Client: The target is a bacterial hydrogenase maturation protease, with this sequence: MIATTLVVGLGNPILGDDGVGWRVAERVREAIDDPEVDVLCLSLGGLSLVEHLAGYRRAIIVDAMTTGAAPGSLHRFAARDLDELGVQHTASVHDLSLRSALAFARELGLDLPDDIRVVGVETRPEFEFGEGLGEAVGRAVPLAVAVVMDALQS
The starting binder is a 76-residue minibinder, two helices joined by a short turn: MRRRSRREREEEKERFLSVIAEEKAEALILIAALLALGEEIGSEELKELAEELERAAMERISRMYKAFEKYFEEEE
What does the site look like, and how far can any of this be trusted?

Consultant: Every structure here is a model, and every verdict on binding comes from computed interface scores, not from an experiment. Whether any of these designs really binds is unknown.

The site combines target loops (G11 to L15, S43 to G46, P125 to E131) with target helices, chiefly V93 to L108. Its middle is greasy, with L47, L96, A101, A103 and F104; F127 and F129 add aromatic surface at one end. Charges lie around this: D18, E107 and E131 are acidic, R99 and R106 basic. In the starting model, the binder's helix 1 runs L30, L34 and L37 along the greasy middle, while R60 and R63 on helix 2 reach D18 and the F127 loop.

Client: Start near the beginning of helix 1, with E12L. What does the glutamate do there?

Consultant: E12 rests against the target's F129, at the edge of the interface. The substitution is predicted to leave binding about where it was, so the starting design remains the running best. L12 has no steady contact with the target. The likely reading is that the E12 contact is worth little, since losing it costs nothing noticeable.

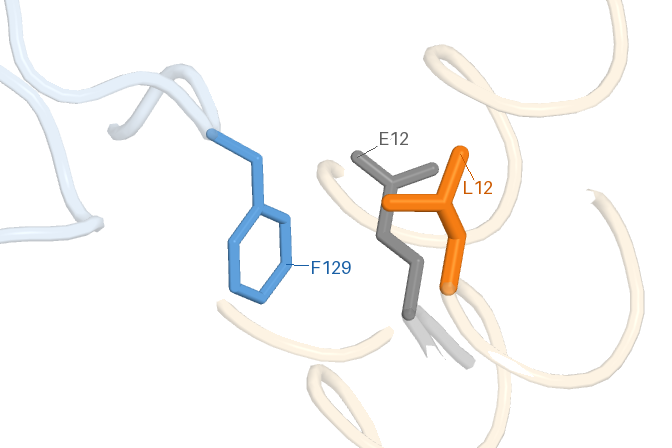
E12L on the binder, near F129 of the target; the old side chain is gray, the new one orange and the target blue. Each close-up shows one of several predicted models, with close polar atoms joined by dashes; the text goes by what most predictions agree on, which may be fewer bonds.

Client: The next mutant has three substitutions: E12I, F16I and L53M. F16 touches I14, L15 and F129 of the target, and L53 on helix 2 touches L96 and S97. How does it fare?

Consultant: No real change in binding is predicted, and the running best stays. I12 finds no steady partner, and I16 keeps only F129. M53 holds L96 and S97 and adds V93. Perhaps the gain at 53 offsets the loss at 16, but the three came together and can't be separated.

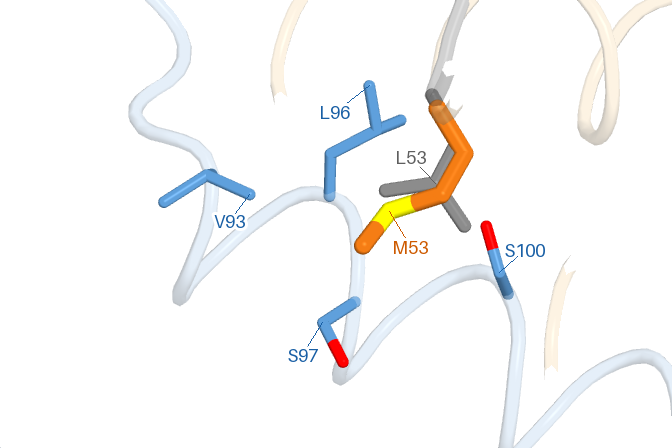
L53M on the binder, beside V93, L96, S97 and S100 of the target.

Client: E26 sits mid-helix 1, against L44 and G46, with hydrogen bonds to the side chain and backbone of S48. What about E26Q?

Consultant: Binding is again predicted to hold level, without improving on the running best. Q26 hydrogen-bonds to S43 instead and still touches L44. Glutamine gives up the charge but stays polar, which is probably enough beside these serines.

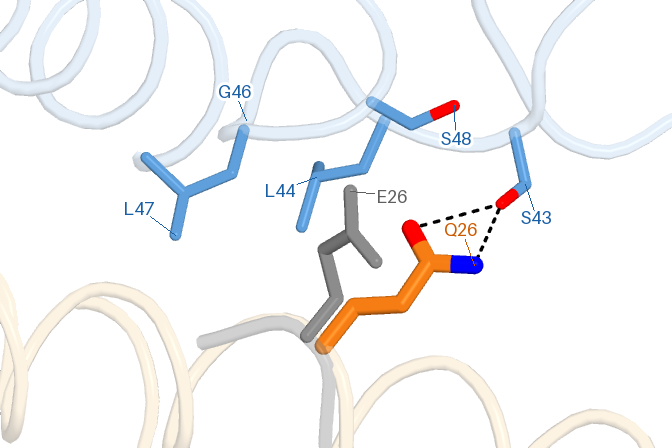
E26Q on the binder, facing S43, L44, G46, L47 and S48 of the target.

Client: Now M64W, on helix 2. The methionine lies against L15 and F127. Does a large aromatic ring suit that spot?

Consultant: The tryptophan is predicted to diminish binding sharply, so it is dropped. W64 still meets L15 and F127, and even reaches F129. Elsewhere, though, E26 loses its hydrogen bond to the S48 side chain, A56 loses V93 and A67 loses F127. A plausible reason is size: the bulky ring may fit only by disturbing its neighbors.

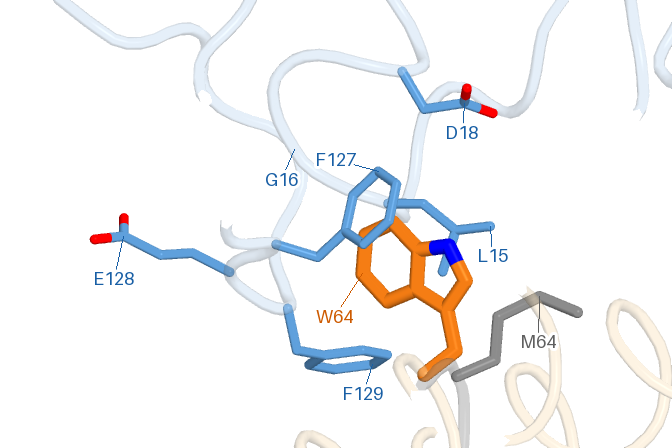
M64W on the binder, near L15, G16, D18, F127, E128 and F129 of the target.

Client: Next come E23Y, L34Y and M64V together. E23 sits near D18, two acids side by side; L34 touches S100; M64 is the residue just discussed. What happens?

Consultant: This mutant is also predicted to diminish binding by a large margin, and the running best is unchanged. The model doesn't settle on a reliable placement for the binder, so there are no new contacts to interpret. Nothing here shows which of the three is to blame.

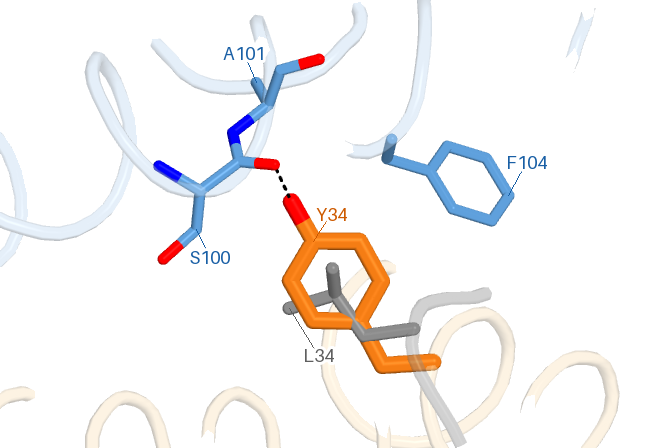
L34Y on the binder, near S100, A101 and F104 of the target.

Client: L30 is in the middle of helix 1, against L47, S97, S100 and A101. What does L30F do?

Consultant: It is predicted to boost binding clearly, and F30 is carried forward in a new running best. The ring keeps L47, S100 and A101, gives up S97, and adds G46 and F104. As a single substitution, it earns the credit itself. The likely reason is that the larger aromatic side chain covers more of this greasy patch.

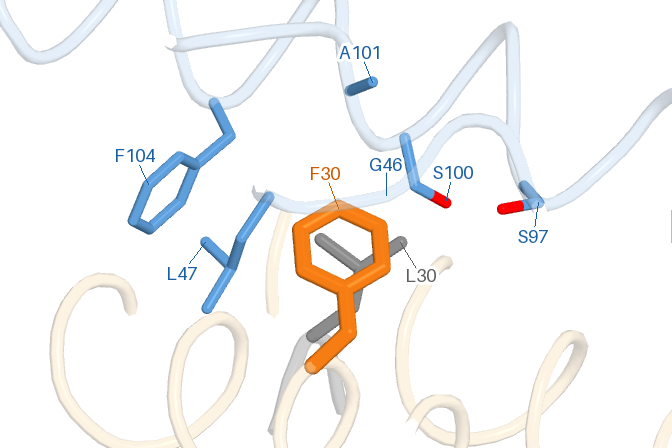
L30F on the binder, against G46, L47, S97, S100, A101 and F104 of the target.

Client: Then take F30Y with R60A. F30 has the contacts you just gave, and R60 on helix 2 forms a salt bridge with D18 while lying against V93 and F127. Is the pair an improvement?

Consultant: No, the pair is predicted to diminish binding, so F30 and R60 both stay. Y30 gains hydrogen bonds to S100 and to the backbone of A101 but no longer touches F104. A60 keeps only F127, losing the salt bridge and V93. Either loss could matter, and the pair doesn't say which does.

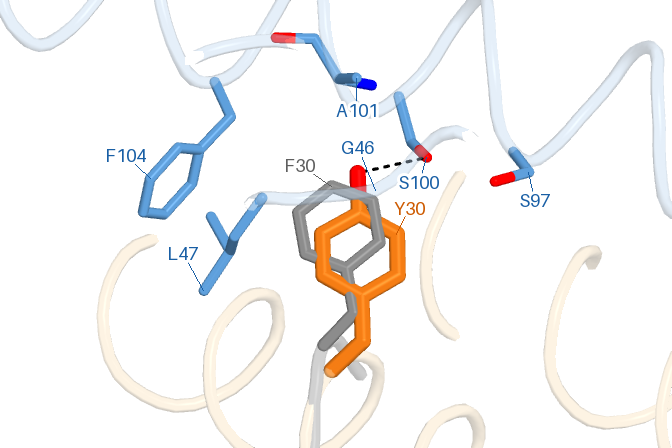
F30Y on the binder, near G46, L47, S97, S100, A101 and F104 of the target.

Client: Back to position 64, with M64L alone. The methionine still touches L15 and F127?

Consultant: It does, and L64 touches the same two residues. Predicted binding is essentially unmoved, and the running best keeps its methionine. Leucine is close to methionine in size and greasiness, which probably explains why this swap is tolerated where tryptophan is not.

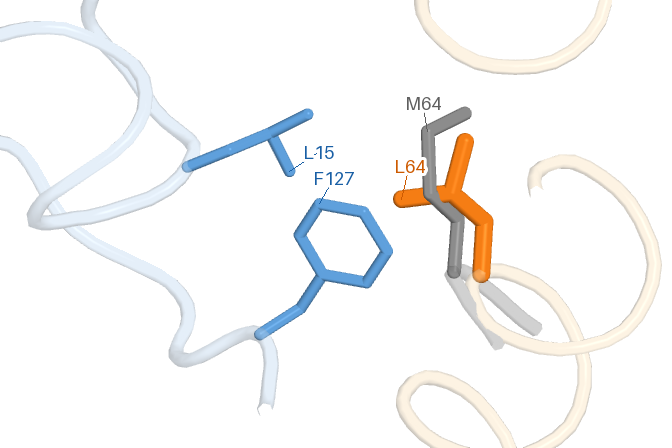
M64L on the binder, beside L15 and F127 of the target.

Client: E23P next. In the running best, E23 hydrogen-bonds to N12 and touches L44. What does a proline do in the middle of helix 1?

Consultant: Binding is predicted to diminish, and E23 stays. P23 makes only a marginal contact with N12, with the hydrogen bond and L44 both gone. Proline can't hydrogen-bond through its side chain and tends to disrupt a helix, so it is likely a poor choice here on both counts.

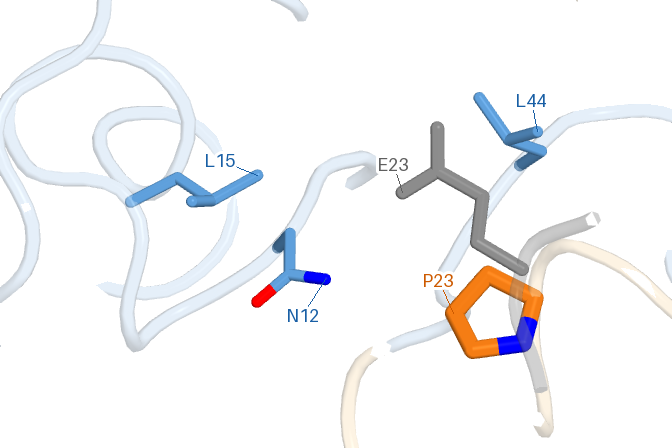
E23P on the binder, near N12, L15 and L44 of the target.

Client: Another triple: L34I, L49T and A57I. L34 touches S100 and F104, L49 on helix 2 touches S100, and A57 only grazes V93. What do the predictions say?

Consultant: They show no meaningful shift, and none of the three is adopted. I34 keeps F104 but loses S100, T49 keeps S100, and I57 still only grazes V93. The key contacts are mostly preserved, which may be why the result is flat, though opposing effects could also be hiding in it.

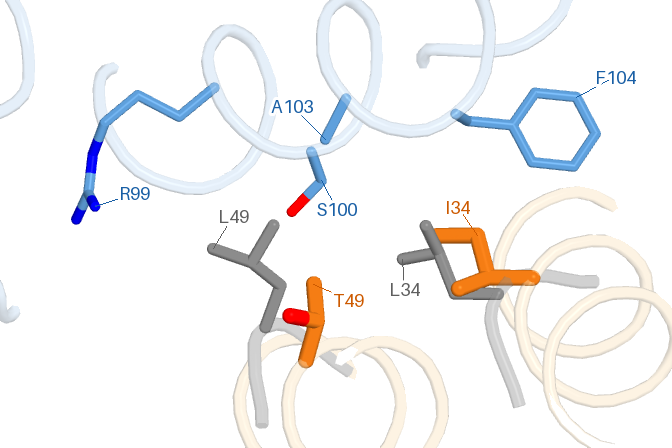
L34I and L49T on the binder, near R99, S100, A103 and F104 of the target.

Client: L46, early in helix 2, touches A103 and E107. Does L46F do for this spot what phenylalanine does at 30?

Consultant: It doesn't: predicted binding stays level, and L46 remains in the running best. F46 keeps A103 and E107 and adds F104, while L37 loses L108 and picks up E107. The extra contact probably counts for little because the leucine already covers most of this patch.

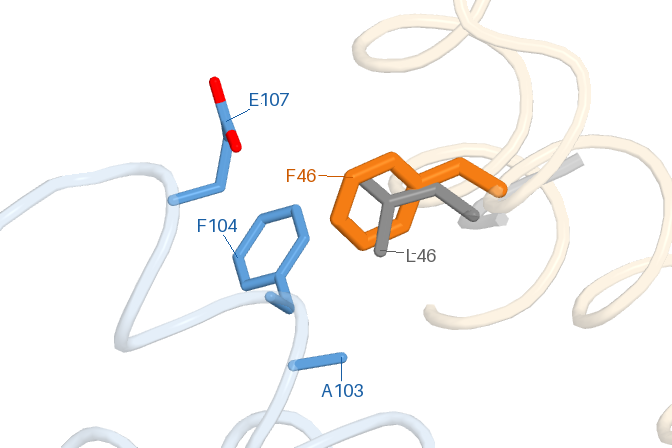
L46F on the binder, near A103, F104 and E107 of the target.

Client: Now E23R with E26N. E23 has its hydrogen bond to N12 and its contact with L44, and E26 now only skims S43 and L44. An arginine facing D18 sounds sensible. Is it?

Consultant: On charge alone, yes, and R23 does form a salt bridge with D18. Even so, the pair is predicted to diminish binding, so both glutamates stay. N26 rests against L44. R23 loses the N12 and L44 contacts, which may cost more than the salt bridge returns, but E26N came along and its share is unknown.

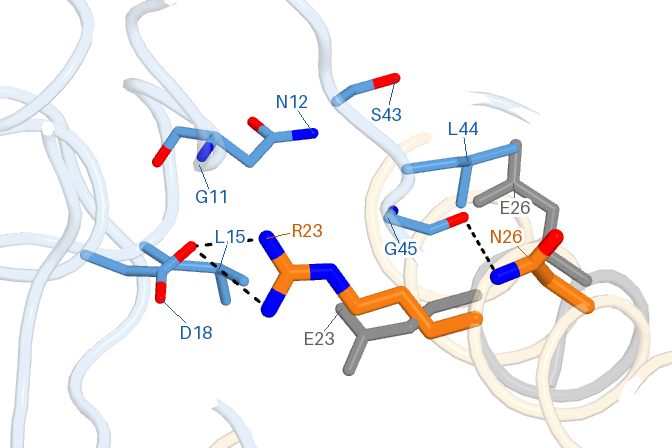
E23R and E26N on the binder, near G11, N12, L15, D18, S43, L44 and G45 of the target.

Client: I41T and L49N come next. I41, near the end of helix 1, lies against E107; L49 lies against S100. Do two more polar residues hurt?

Consultant: Quite the opposite: together they are predicted to boost binding, and both are carried forward with F30. T41 keeps its contact with E107 and adds a hydrogen bond to it; N49 stays on S100. In the same model, E52 gains a salt bridge with R99. Polar side chains plausibly suit this charged edge better than greasy ones, but the credit can't be divided between the two.

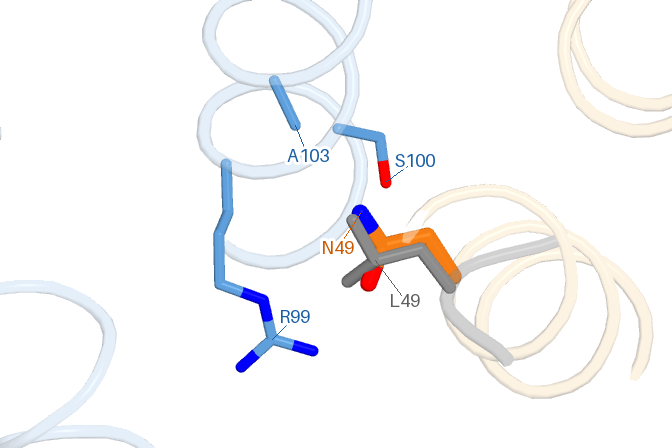
L49N on the binder, near R99, S100 and A103 of the target.

Client: On that design, I20M, R60Y and A67S. I20 touches F129, R60 has its salt bridge with D18 plus V93 and F127, and A67 touches F129. Doesn't losing the salt bridge cost something?

Consultant: Not overall. The triple is predicted to boost binding, and all three substitutions join the running best. Y60 swaps the salt bridge for a hydrogen bond to D18 and spreads over L15, L44, V93 and F127. M20 moves to I14, and S67 stays on F129. Tyrosine's mix of aromatic surface and a polar group looks well matched to greasy residues beside an acid, though this mutant alone doesn't prove that Y60 is the cause.

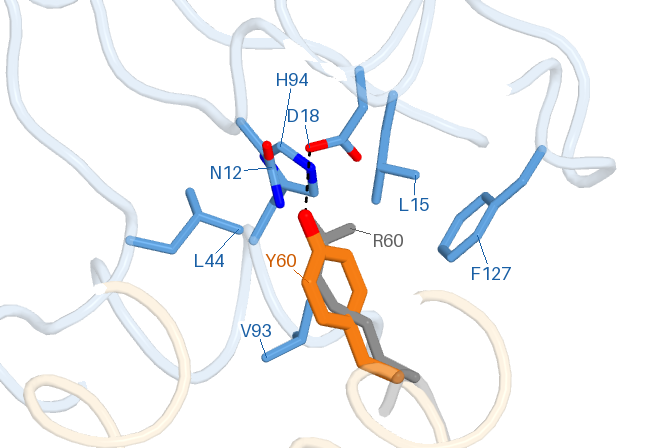
R60Y on the binder, near N12, L15, D18, L44, V93, H94 and F127 of the target.

Client: Position 23 again, with E23V. In the running best, the glutamate touches N12 and S43. What does a small greasy residue do?

Consultant: It is predicted to diminish binding severely, and E23 stays. The binder no longer has a dependable modelled placement, so V23 has no contacts worth reading. N12 and S43 are both polar, and valine's side chain can't hydrogen-bond with either, which is a likely part of the problem.

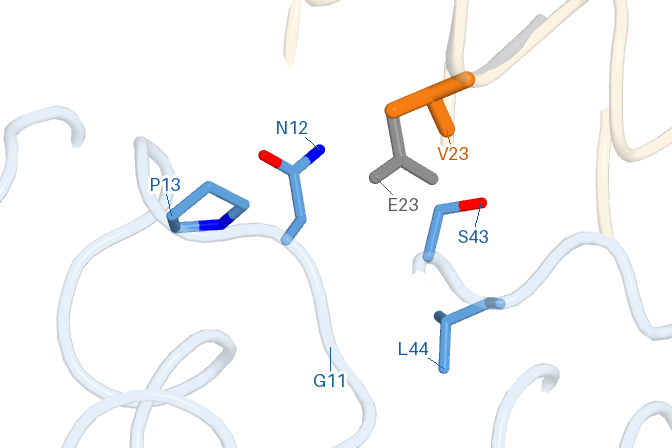
E23V, laid onto the earlier design's pose, near G11, N12, P13, S43 and L44 of the target.

Client: E45, at the start of helix 2, forms a salt bridge with R106. What follows from E45L?

Consultant: Very little. Predicted binding is about the same, and E45 is retained. L45 gives up the salt bridge and just grazes A103. That suggests the charge pair contributes only modestly here.

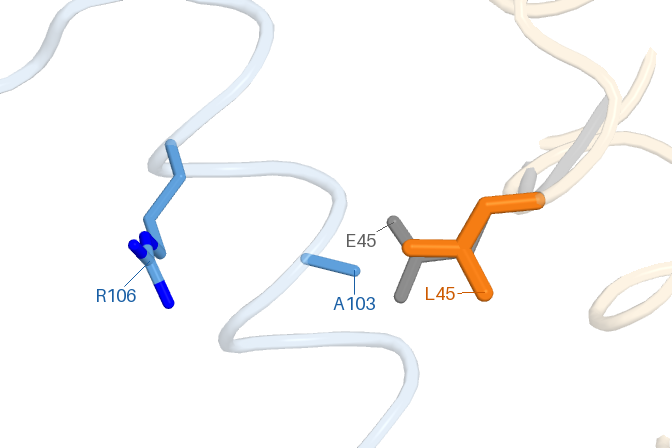
E45L on the binder, near A103 and R106 of the target.

Client: Then E12D with L28A. E12 now sits near E131, another acid, and L28 has no steady contact with the target. Does the pair matter?

Consultant: It is predicted to diminish binding, so neither is kept. D12 touches F129, and A28 still has no steady partner. Other contacts shift: F16 loses I14 and E131, and E23 loses N12, while M64 regains F127. Those losses fit the result, but the contacts don't show which substitution causes them.

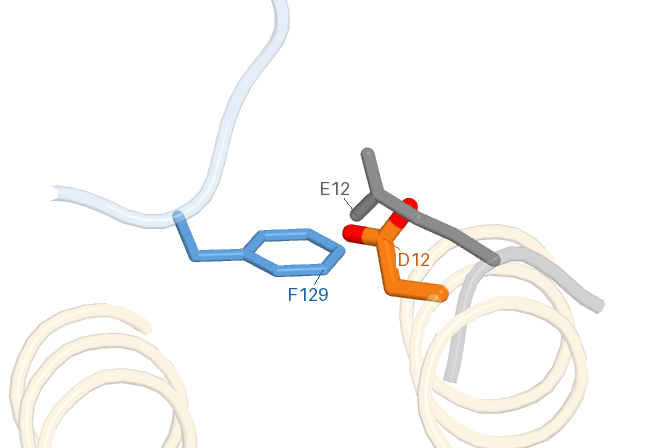
E12D, with the old binder laid onto the new pose, near F129 of the target.

Client: F68, far along helix 2, touches F129. What about F68M?

Consultant: This one, too, is predicted to diminish binding, and F68 stays. M68 still touches F129, so the list of contacts hardly explains the drop. One inference is that F129, itself aromatic, is better matched by a ring than by a flexible chain.

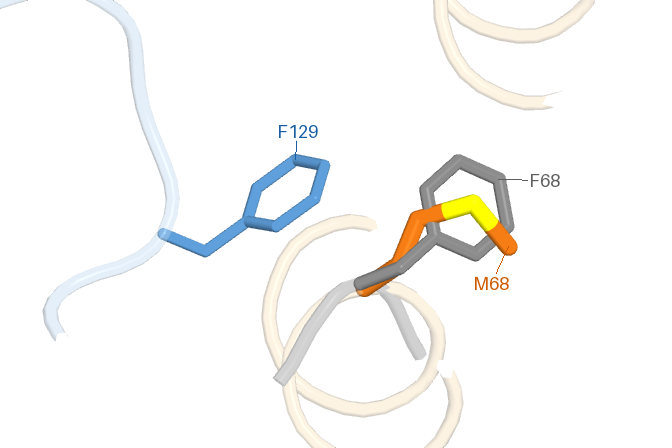
F68M on the binder, near F129 of the target.

Client: And S67A, which reverses one of the earlier substitutions? S67 touches F129.

Consultant: So does A67, and predicted binding is unchanged, so S67 stays in the running best. The hydroxyl seems to add little. That also makes A67S an unlikely source of the earlier gain, leaving I20M and R60Y as the likelier contributors.

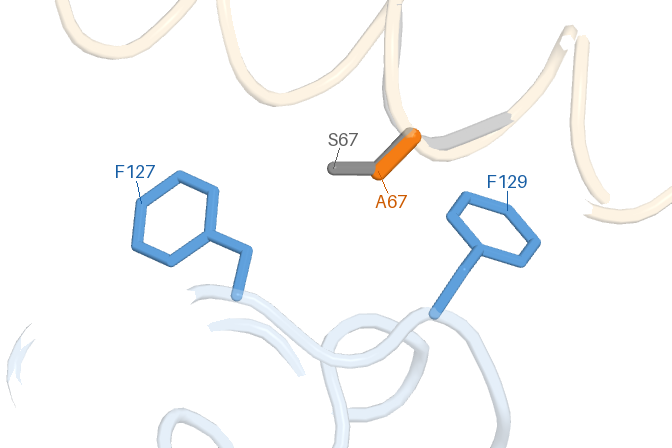
S67A on the binder, near F127 and F129 of the target.

Client: Where does that leave the best design?

Consultant: It carries six substitutions relative to the start: I20M, L30F, I41T, L49N, R60Y and A67S. Against the starting design, it is predicted to boost binding by a large margin, with a confident modelled interface. Its sequence is: MRRRSRREREEEKERFLSVMAEEKAEALIFIAALLALGEETGSEELKENAEELERAAMEYISRMYKSFEKYFEEEE

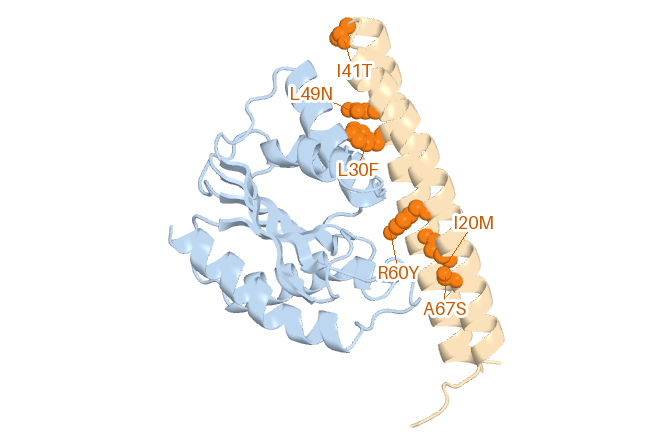
The whole complex, target in pale blue and binder in pale orange, with the side chains that differ from the start shown as orange spheres.

Client: What, then, does this target want from a binder?

Consultant: The predictions favor a greasy center with polar residues placed around it. At position 30, they favor phenylalanine over leucine, set against L47, S100, A101 and F104; tyrosine there is unproven, since it was tried only alongside R60A. L34, L37, L46 and L53 extend the greasy contact along the 96 to 108 helix, and exact shape seems less critical at 46, where phenylalanine does as well as leucine.

Toward the other end, position 60 seems to suit a side chain that is both aromatic and polar, such as tyrosine, over the greasy residues beside D18. That rests on a combined mutant. Position 64 wants a medium-sized greasy residue: methionine and leucine serve equally, while tryptophan is heavily penalized. Position 68 favors phenylalanine against F129.

Position 23 calls for the most caution. Glutamate is favored beside N12 and S43, although D18 is also acidic. Proline and valine both lose on their own, and the mutants carrying tyrosine or arginine there lose as well, though other substitutions came with them. At the E107 and S100 edge, threonine at 41 and asparagine at 49 are favored as a pair.

Some positions are forgiving: leucine at 12, glutamine at 26, leucine at 45 and alanine at 67 each change little. The things to avoid are bulk at 64, losing the glutamate at 23, and assuming that a new salt bridge or an extra contact must improve predicted binding.